The target is XCC3605, a putative NADH dehydrogenase/NAD(P)H nitroreductase from Xanthomonas campestris pv. campestris, with the sequence: MSDLLNAAALDQLFRTARTQNAFLDTPVSEDLLRELYDLVKWGPTAANGSPARFVFVTTAEGKEKLKPALSEGNAAKTLAAPVTAIIGFDEDFHEKLPYLFPHADAKSWFDGPRTARTESAFRNSSLQGAYLILAARALGLDAGPMSGFDNAKVDAAFFAGTPIKSNFLVNLGYGDPAGLFPRLPRLSFDEAARIA

The starting design is a 91-residue minibinder: MSKEEAREVLLELFRLAKRDPEEFERRLADFVREADDEEVAAIYRVYKKKMKYADTPKSRLFVAVMTLQRMFYHFELPLLSAEEVEKLLNE

Here is the predicted structure of the unmutated complex.
Amino acid sequence: MSDLLNAAALDQLFRTARTQNAFLDTPVSEDLLRELYDLVKWGPTAANGSPARFVFVTTAEGKEKLKPALSEGNAAKTLAAPVTAIIGFDEDFHEKLPYLFPHADAKSWFDGPRTARTESAFRNSSLQGAYLILAARALGLDAGPMSGFDNAKVDAAFFAGTPIKSNFLVNLGYGDPAGLFPRLPRLSFDEAARIA
Amino acid sequence: MSKEEAREVLLELFRLAKRDPEEFERRLADFVREADDEEVAAIYRVYKKKMKYADTPKSRLFVAVMTLQRMFYHFELPLLSAEEVEKLLNE
Repeated sequence: MSDLLNAAALDQLFRTARTQNAFLDTPVSEDLLRELYDLVKWGPTAANGSPARFVFVTTAEGKEKLKPALSEGNAAKTLAAPVTAIIGFDEDFHEKLPYLFPHADAKSWFDGPRTARTESAFRNSSLQGAYLILAARALGLDAGPMSGFDNAKVDAAFFAGTPIKSNFLVNLGYGDPAGLFPRLPRLSFDEAARIA
Repeated sequence: MSKEEAREVLLELFRLAKRDPEEFERRLADFVREADDEEVAAIYRVYKKKMKYADTPKSRLFVAVMTLQRMFYHFELPLLSAEEVEKLLNE
């Protein structure tokens, strides 16, 4: 039986956690990024397909490659962030299923049209991206996800010649509270949910 | 600095942000100094860090506008709508 996380842990993961748009100069080590992935990899995906492919952009050179794709509203904060994770998805994720799901011929489940594989890869890489945000928070990092960029330019710069496409970006680092705005409202349970 | 004094200066800065970016920079720095406020200084530090990477007029304007909105928040002033900001930028 699992125990309820204490209030401090829930606060860190959800209640007080904020999407960050400004980061301190504190570096994010490669070891911490490896630890982050070691948590993220346990996130569930359909058929254990694990379609997400991550690029952690940490260097000035990598940030320059990313720069032409960024929207005007996202450019400065992204270039200033210590790490930008590109959440990509592998449209050929099914090729790894003999290893990832060995107790059935799961690869054959994806023999249909490529659009169905793309939809599955997009859906499940979004799940893995959400786990990346939560795992980052669990490790004391802050995260700033965004979609305001040109996917085709990111794909050309980072995924040329591969079956990988970009989903979204996540800035990672230690947030600067001087960049925080008031928390935006949320929909009530009755507005966003119901019990059936 | 009083909430009313801050409001007056910040509205003036909105009016400068697009049409005279160099004067905006000078007057923003003056505002930060005159406020003599640790949070205002911290907001300005974030502004300067982001401006280091703001290579286009549109990117610089976005950083400026969001910095001014953050100052509004600090002084407990209601944030401006996109329409209100647009009007000020073009006055």

The site on the target comprises a loop from Asn21 to Asp25, a helical surface between Lys67 and Ala80, and the segment from Asp176 to Pro182. The binder meets it mainly with its third and fourth helices. Every structure and binding effect described here is a computational prediction, not a measurement. Each variant is compared with the parent sequence, meaning the best design up to that point.

The substitution M66F is predicted to make binding much worse. In the parent, Met66 of the binder's fourth helix rests against target Phe181. A phenylalanine might be expected to suit that aromatic neighbor, but the variant cannot be placed on the target with confidence, so there are no new contacts from which to read a cause. Met66 is kept.

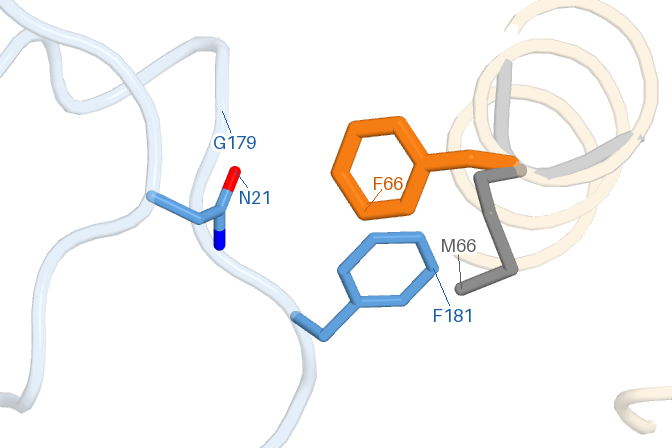
M66F laid onto the parent's pose near target Asn21, Gly179 and Phe181, with the old side chain in gray, the new one in orange and target residues in blue. Here and below, any dashes link polar atoms that lie close in one sampled model; the text counts only contacts that most of the models share.

With A42R, predicted affinity decreases sharply. Binder Ala42, in the third helix, only grazes target Ala178, and the arginine variant yields no reliable model of the complex. A long, charged side chain may be hard to accommodate here, although no contacts are available to confirm this. The parent is unchanged.

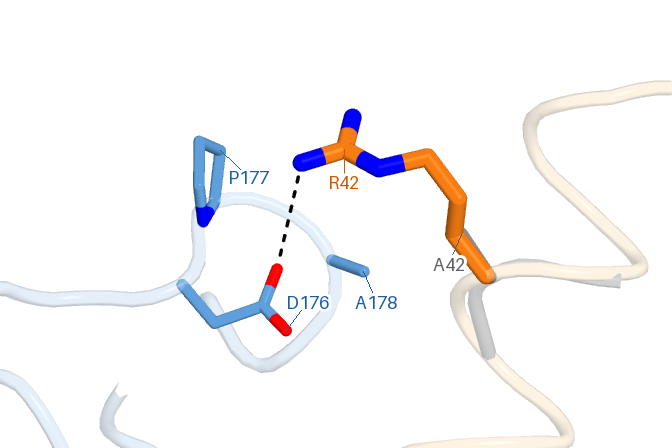
A42R beside target Asp176, Pro177 and Ala178.

The K50F variant is predicted to bind far better. Lys50, in the binder's third helix, donates a hydrogen bond to the backbone of target Asn21 and lies against Ala76 and Lys77. Phenylalanine gives up the hydrogen bond, keeps the contacts with Ala76 and Lys77, and also reaches Ala22 and Ala80. This alanine-rich patch probably suits a broad nonpolar ring better than a charged amine, and removing a positive charge from beside target Lys77 may also help. The variant becomes the parent sequence.

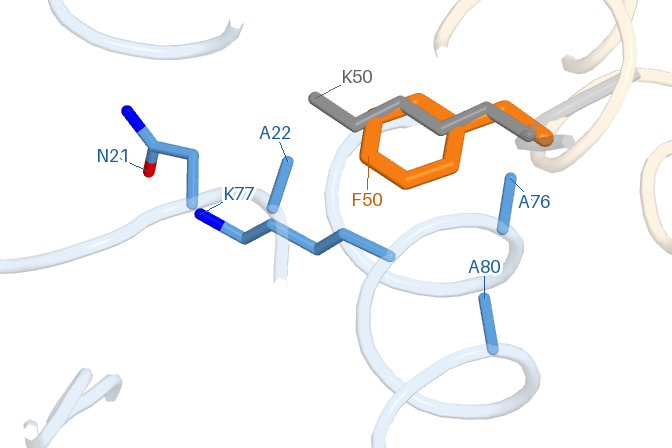
K50F among target Asn21, Ala22, Ala76, Lys77 and Ala80.

V9I leaves predicted affinity essentially unchanged. The substitution adds a methylene group in the binder's first helix, where neither valine nor isoleucine makes lasting contact with the target. It is not carried forward.

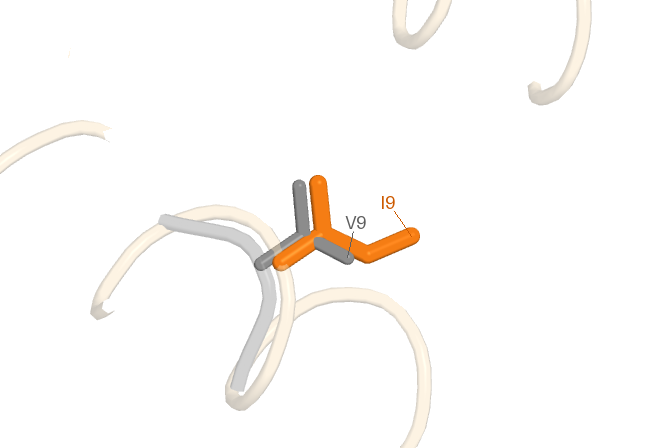
V9I, with no target residue near enough to be drawn.

The A42F variant is predicted to bind worse. Despite its size, the ring only brushes target Ala178, as the alanine did, while nearby binder Val46 gains a contact with that same residue. These contacts do not explain the decrease. Since arginine also fared poorly, position 42 may simply favor a small side chain, and Ala42 stays.

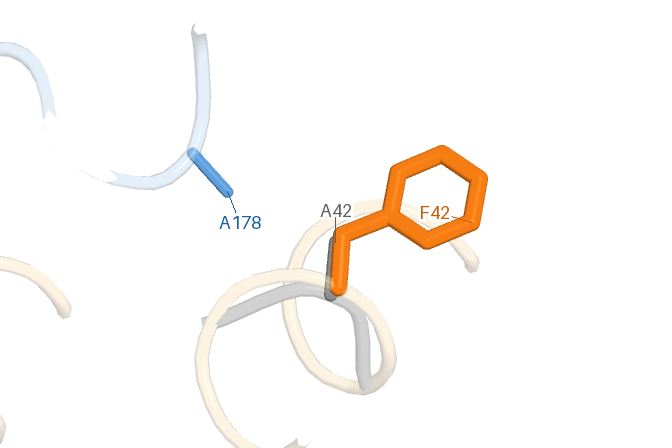
A42F next to target Ala178.

When M66F is made in the parent that carries Phe50, predicted affinity increases. Methionine touched only target Phe181, whereas the ring lies against Asn21, Gly179 and Phe181, and binder Val46 gains contact with Ala178. A flat aromatic group plausibly fits well between another aromatic residue and the exposed backbone of a glycine. Yet the same substitution was strongly unfavorable alongside Lys50, so its benefit appears to depend on position 50. One possibility is that Phe50 secures a pose in which the second ring can fit. The K50F/M66F design is now the parent sequence.

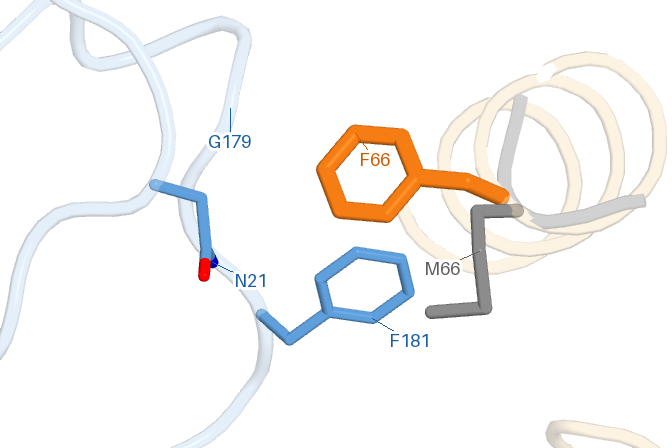
M66F with target Asn21, Gly179 and Phe181.

F72M makes no appreciable difference to predicted binding. Although binder position 72 belongs to the fourth helix, neither the ring nor the flexible methionine engages the target consistently. The parent keeps Phe72.

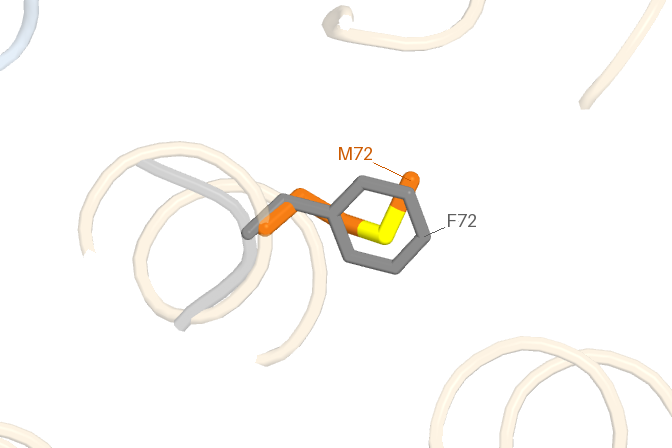
F72M, with no target residue within drawing range.

With F62D, the design is predicted to bind worse. Phe62, in the binder's fourth helix, covers target Gly73, while aspartate makes only glancing contact with Gly73 and Glu72. The backbone hydrogen bond from binder Ser59 to target Glu72 also disappears. The likely cost is twofold: the glycine loses its nonpolar cover, and a negative charge arrives beside a glutamate. Phe62 is retained.

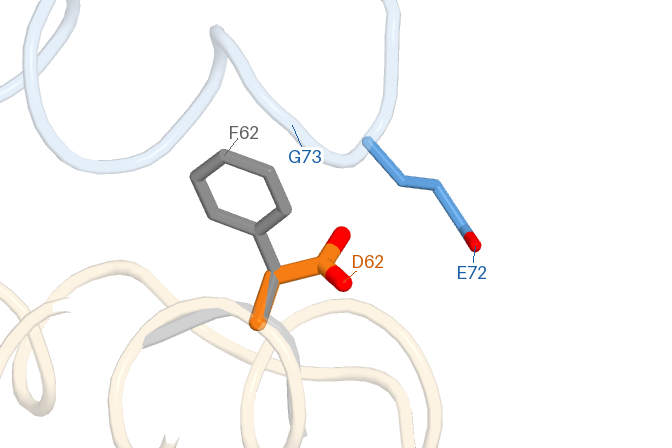
F62D beside target Glu72 and Gly73.

The charge reversal E39K is predicted to bind about as well as the parent. Glu39, in the binder's third helix, just skims target Pro177 and Ala178, and lysine has no persistent partner on the target. Charge seems to matter little at this peripheral position, and the substitution is not adopted.

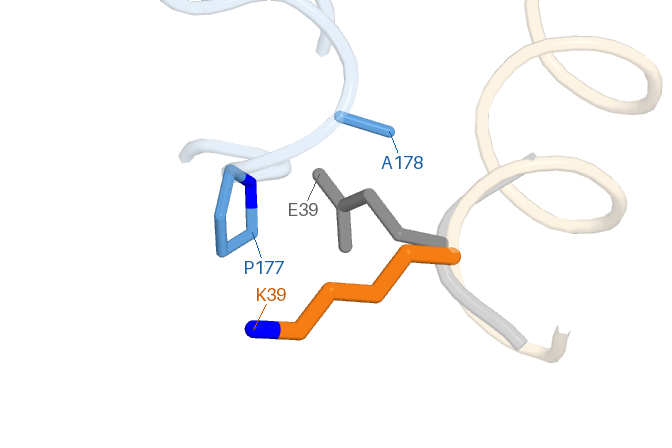
E39K near target Pro177 and Ala178.

After D36N, predicted affinity stays about level. The substitution removes a negative charge from a binder loop, but neither residue holds a contact with the target. Asp36 remains.

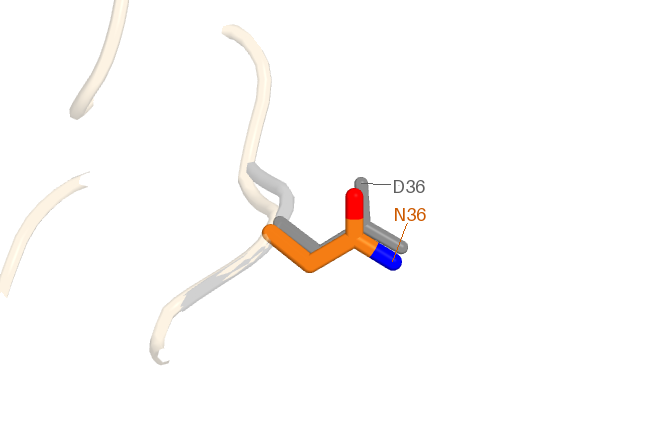
D36N, shown without target residues because none lies close enough.

V9I, now made in the K50F/M66F parent, again has no clear effect on predicted binding. Both side chains in the first helix remain uninvolved with the target, and Val9 is kept.

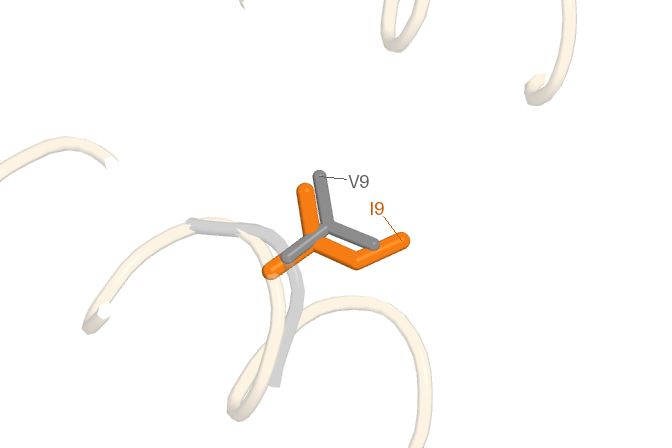
V9I, with no target residue close enough to appear.

For L11I, predicted affinity is about that of the parent. Isoleucine moves the branch point of this first-helix side chain, but like leucine it forms no regular contact with the target. The parent stands.

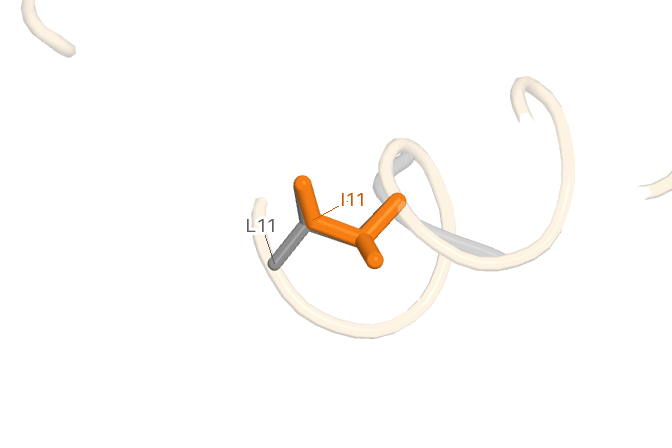
L11I, with no target residue near enough to be shown.

I43F brings a large decrease in predicted affinity. Ile43, in the binder's third helix, lightly touches target Ala178. Phenylalanine makes fuller contact there, and binder Ser59 gains packing against target Glu72. However, binder Arg70 loses its hydrogen bond to the backbone of target Pro177, and both Arg70 and binder Tyr73 lose contact with target Phe181. The larger ring seems to wedge this end of the interface apart, trading a local gain for more valuable interactions. Ile43 is kept.

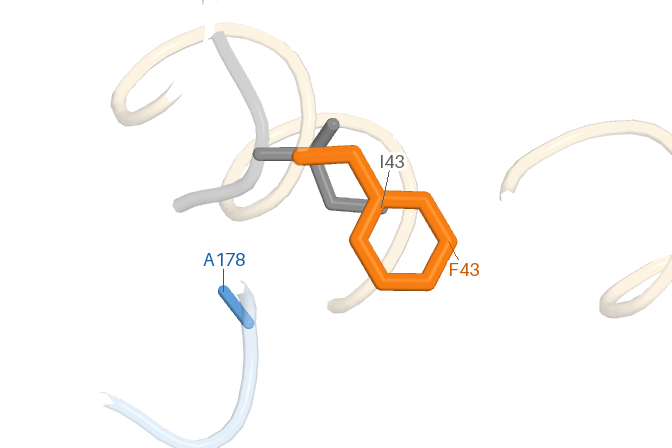
I43F against target Ala178.

The F66P variant is predicted to bind worse. Where the binder's ring spanned target Asn21, Gly179 and Phe181, proline hardly reaches Phe181. Binder Val46 loses contact with Ala178, and binder Thr56 and Ser59 lose their hydrogen bonds to target Glu72, although binder Lys58 gains a salt bridge to it. Besides removing packing surface, proline may distort the fourth helix, which would account for these more distant changes. It is not carried forward.

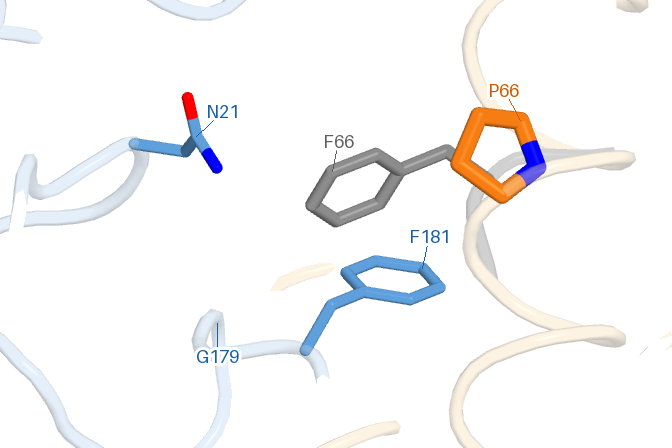
F66P near target Asn21, Gly179 and Phe181.

With F66G, predicted affinity also decreases. Glycine leaves only a marginal contact with target Phe181, and the binder's Leu79 loses its own contact with that residue. Glycine and proline both favor helices poorly, but both also vacate the space the ring filled, which suggests that side-chain bulk matters here. Phe66 stays.

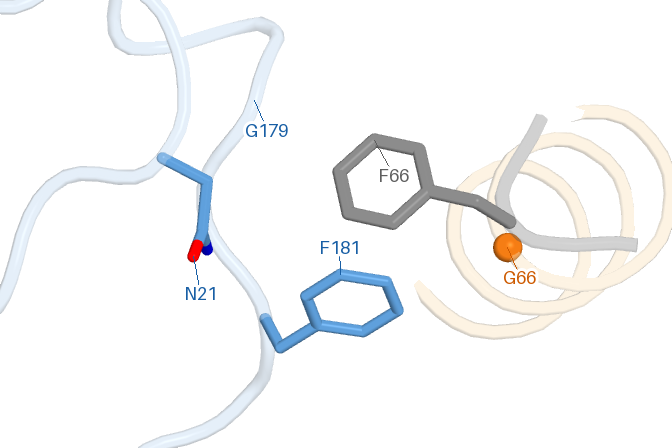
F66G near target Asn21, Gly179 and Phe181.

The best design overall is K50F/M66F, which is predicted to bind far better than the starting design: MSKEEAREVLLELFRLAKRDPEEFERRLADFVREADDEEVAAIYRVYKKFMKYADTPKSRLFVAVFTLQRMFYHFELPLLSAEEVEKLLNE

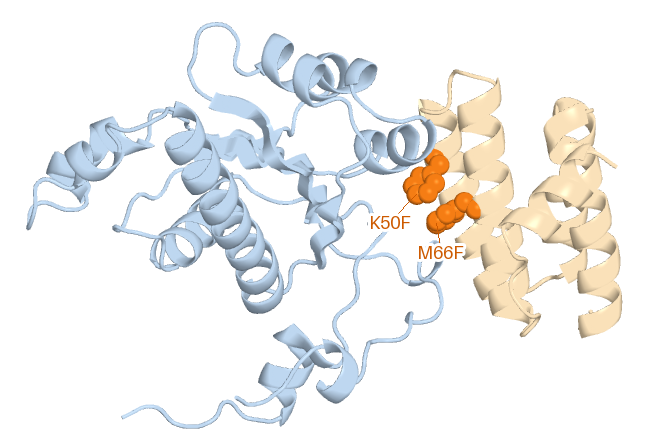
The final complex, with the target in pale blue, the binder in pale orange and the side chains that differ from the start as orange spheres.

The predictions favor a binder that lays aromatic side chains over this target's small residues. Phe50 covers the patch formed by target Ala22, Ala76, Lys77 and Ala80, and Phe62 covers Gly73. Phe66 lies across Asn21, Gly179 and Phe181, but is favored only with Phe50 in place.

The surrounding contacts were not tested by substitution. Binder Val46 meets target Ala22 and Ala178, and Tyr53 meets target Leu79 and Ala80. Binder Gln69, Arg70, Tyr73 and Leu79 gather around target Phe181, with Arg70 also hydrogen bonding to the backbone of Pro177, Ala178 and Leu180. Binder Lys49 and Asp55 form salt bridges with target Asp25 and Lys67, respectively, while Thr56 and Ser59 hydrogen bond to target Glu72.

The predictions disfavor enlarging binder positions 42 and 43 beside target Ala178, placing an acidic residue at 62, and putting proline or glycine at 66. The substitutions tried at binder positions 9, 11, 36, 39 and 72, which have little or no contact with the target, offer no predicted gain.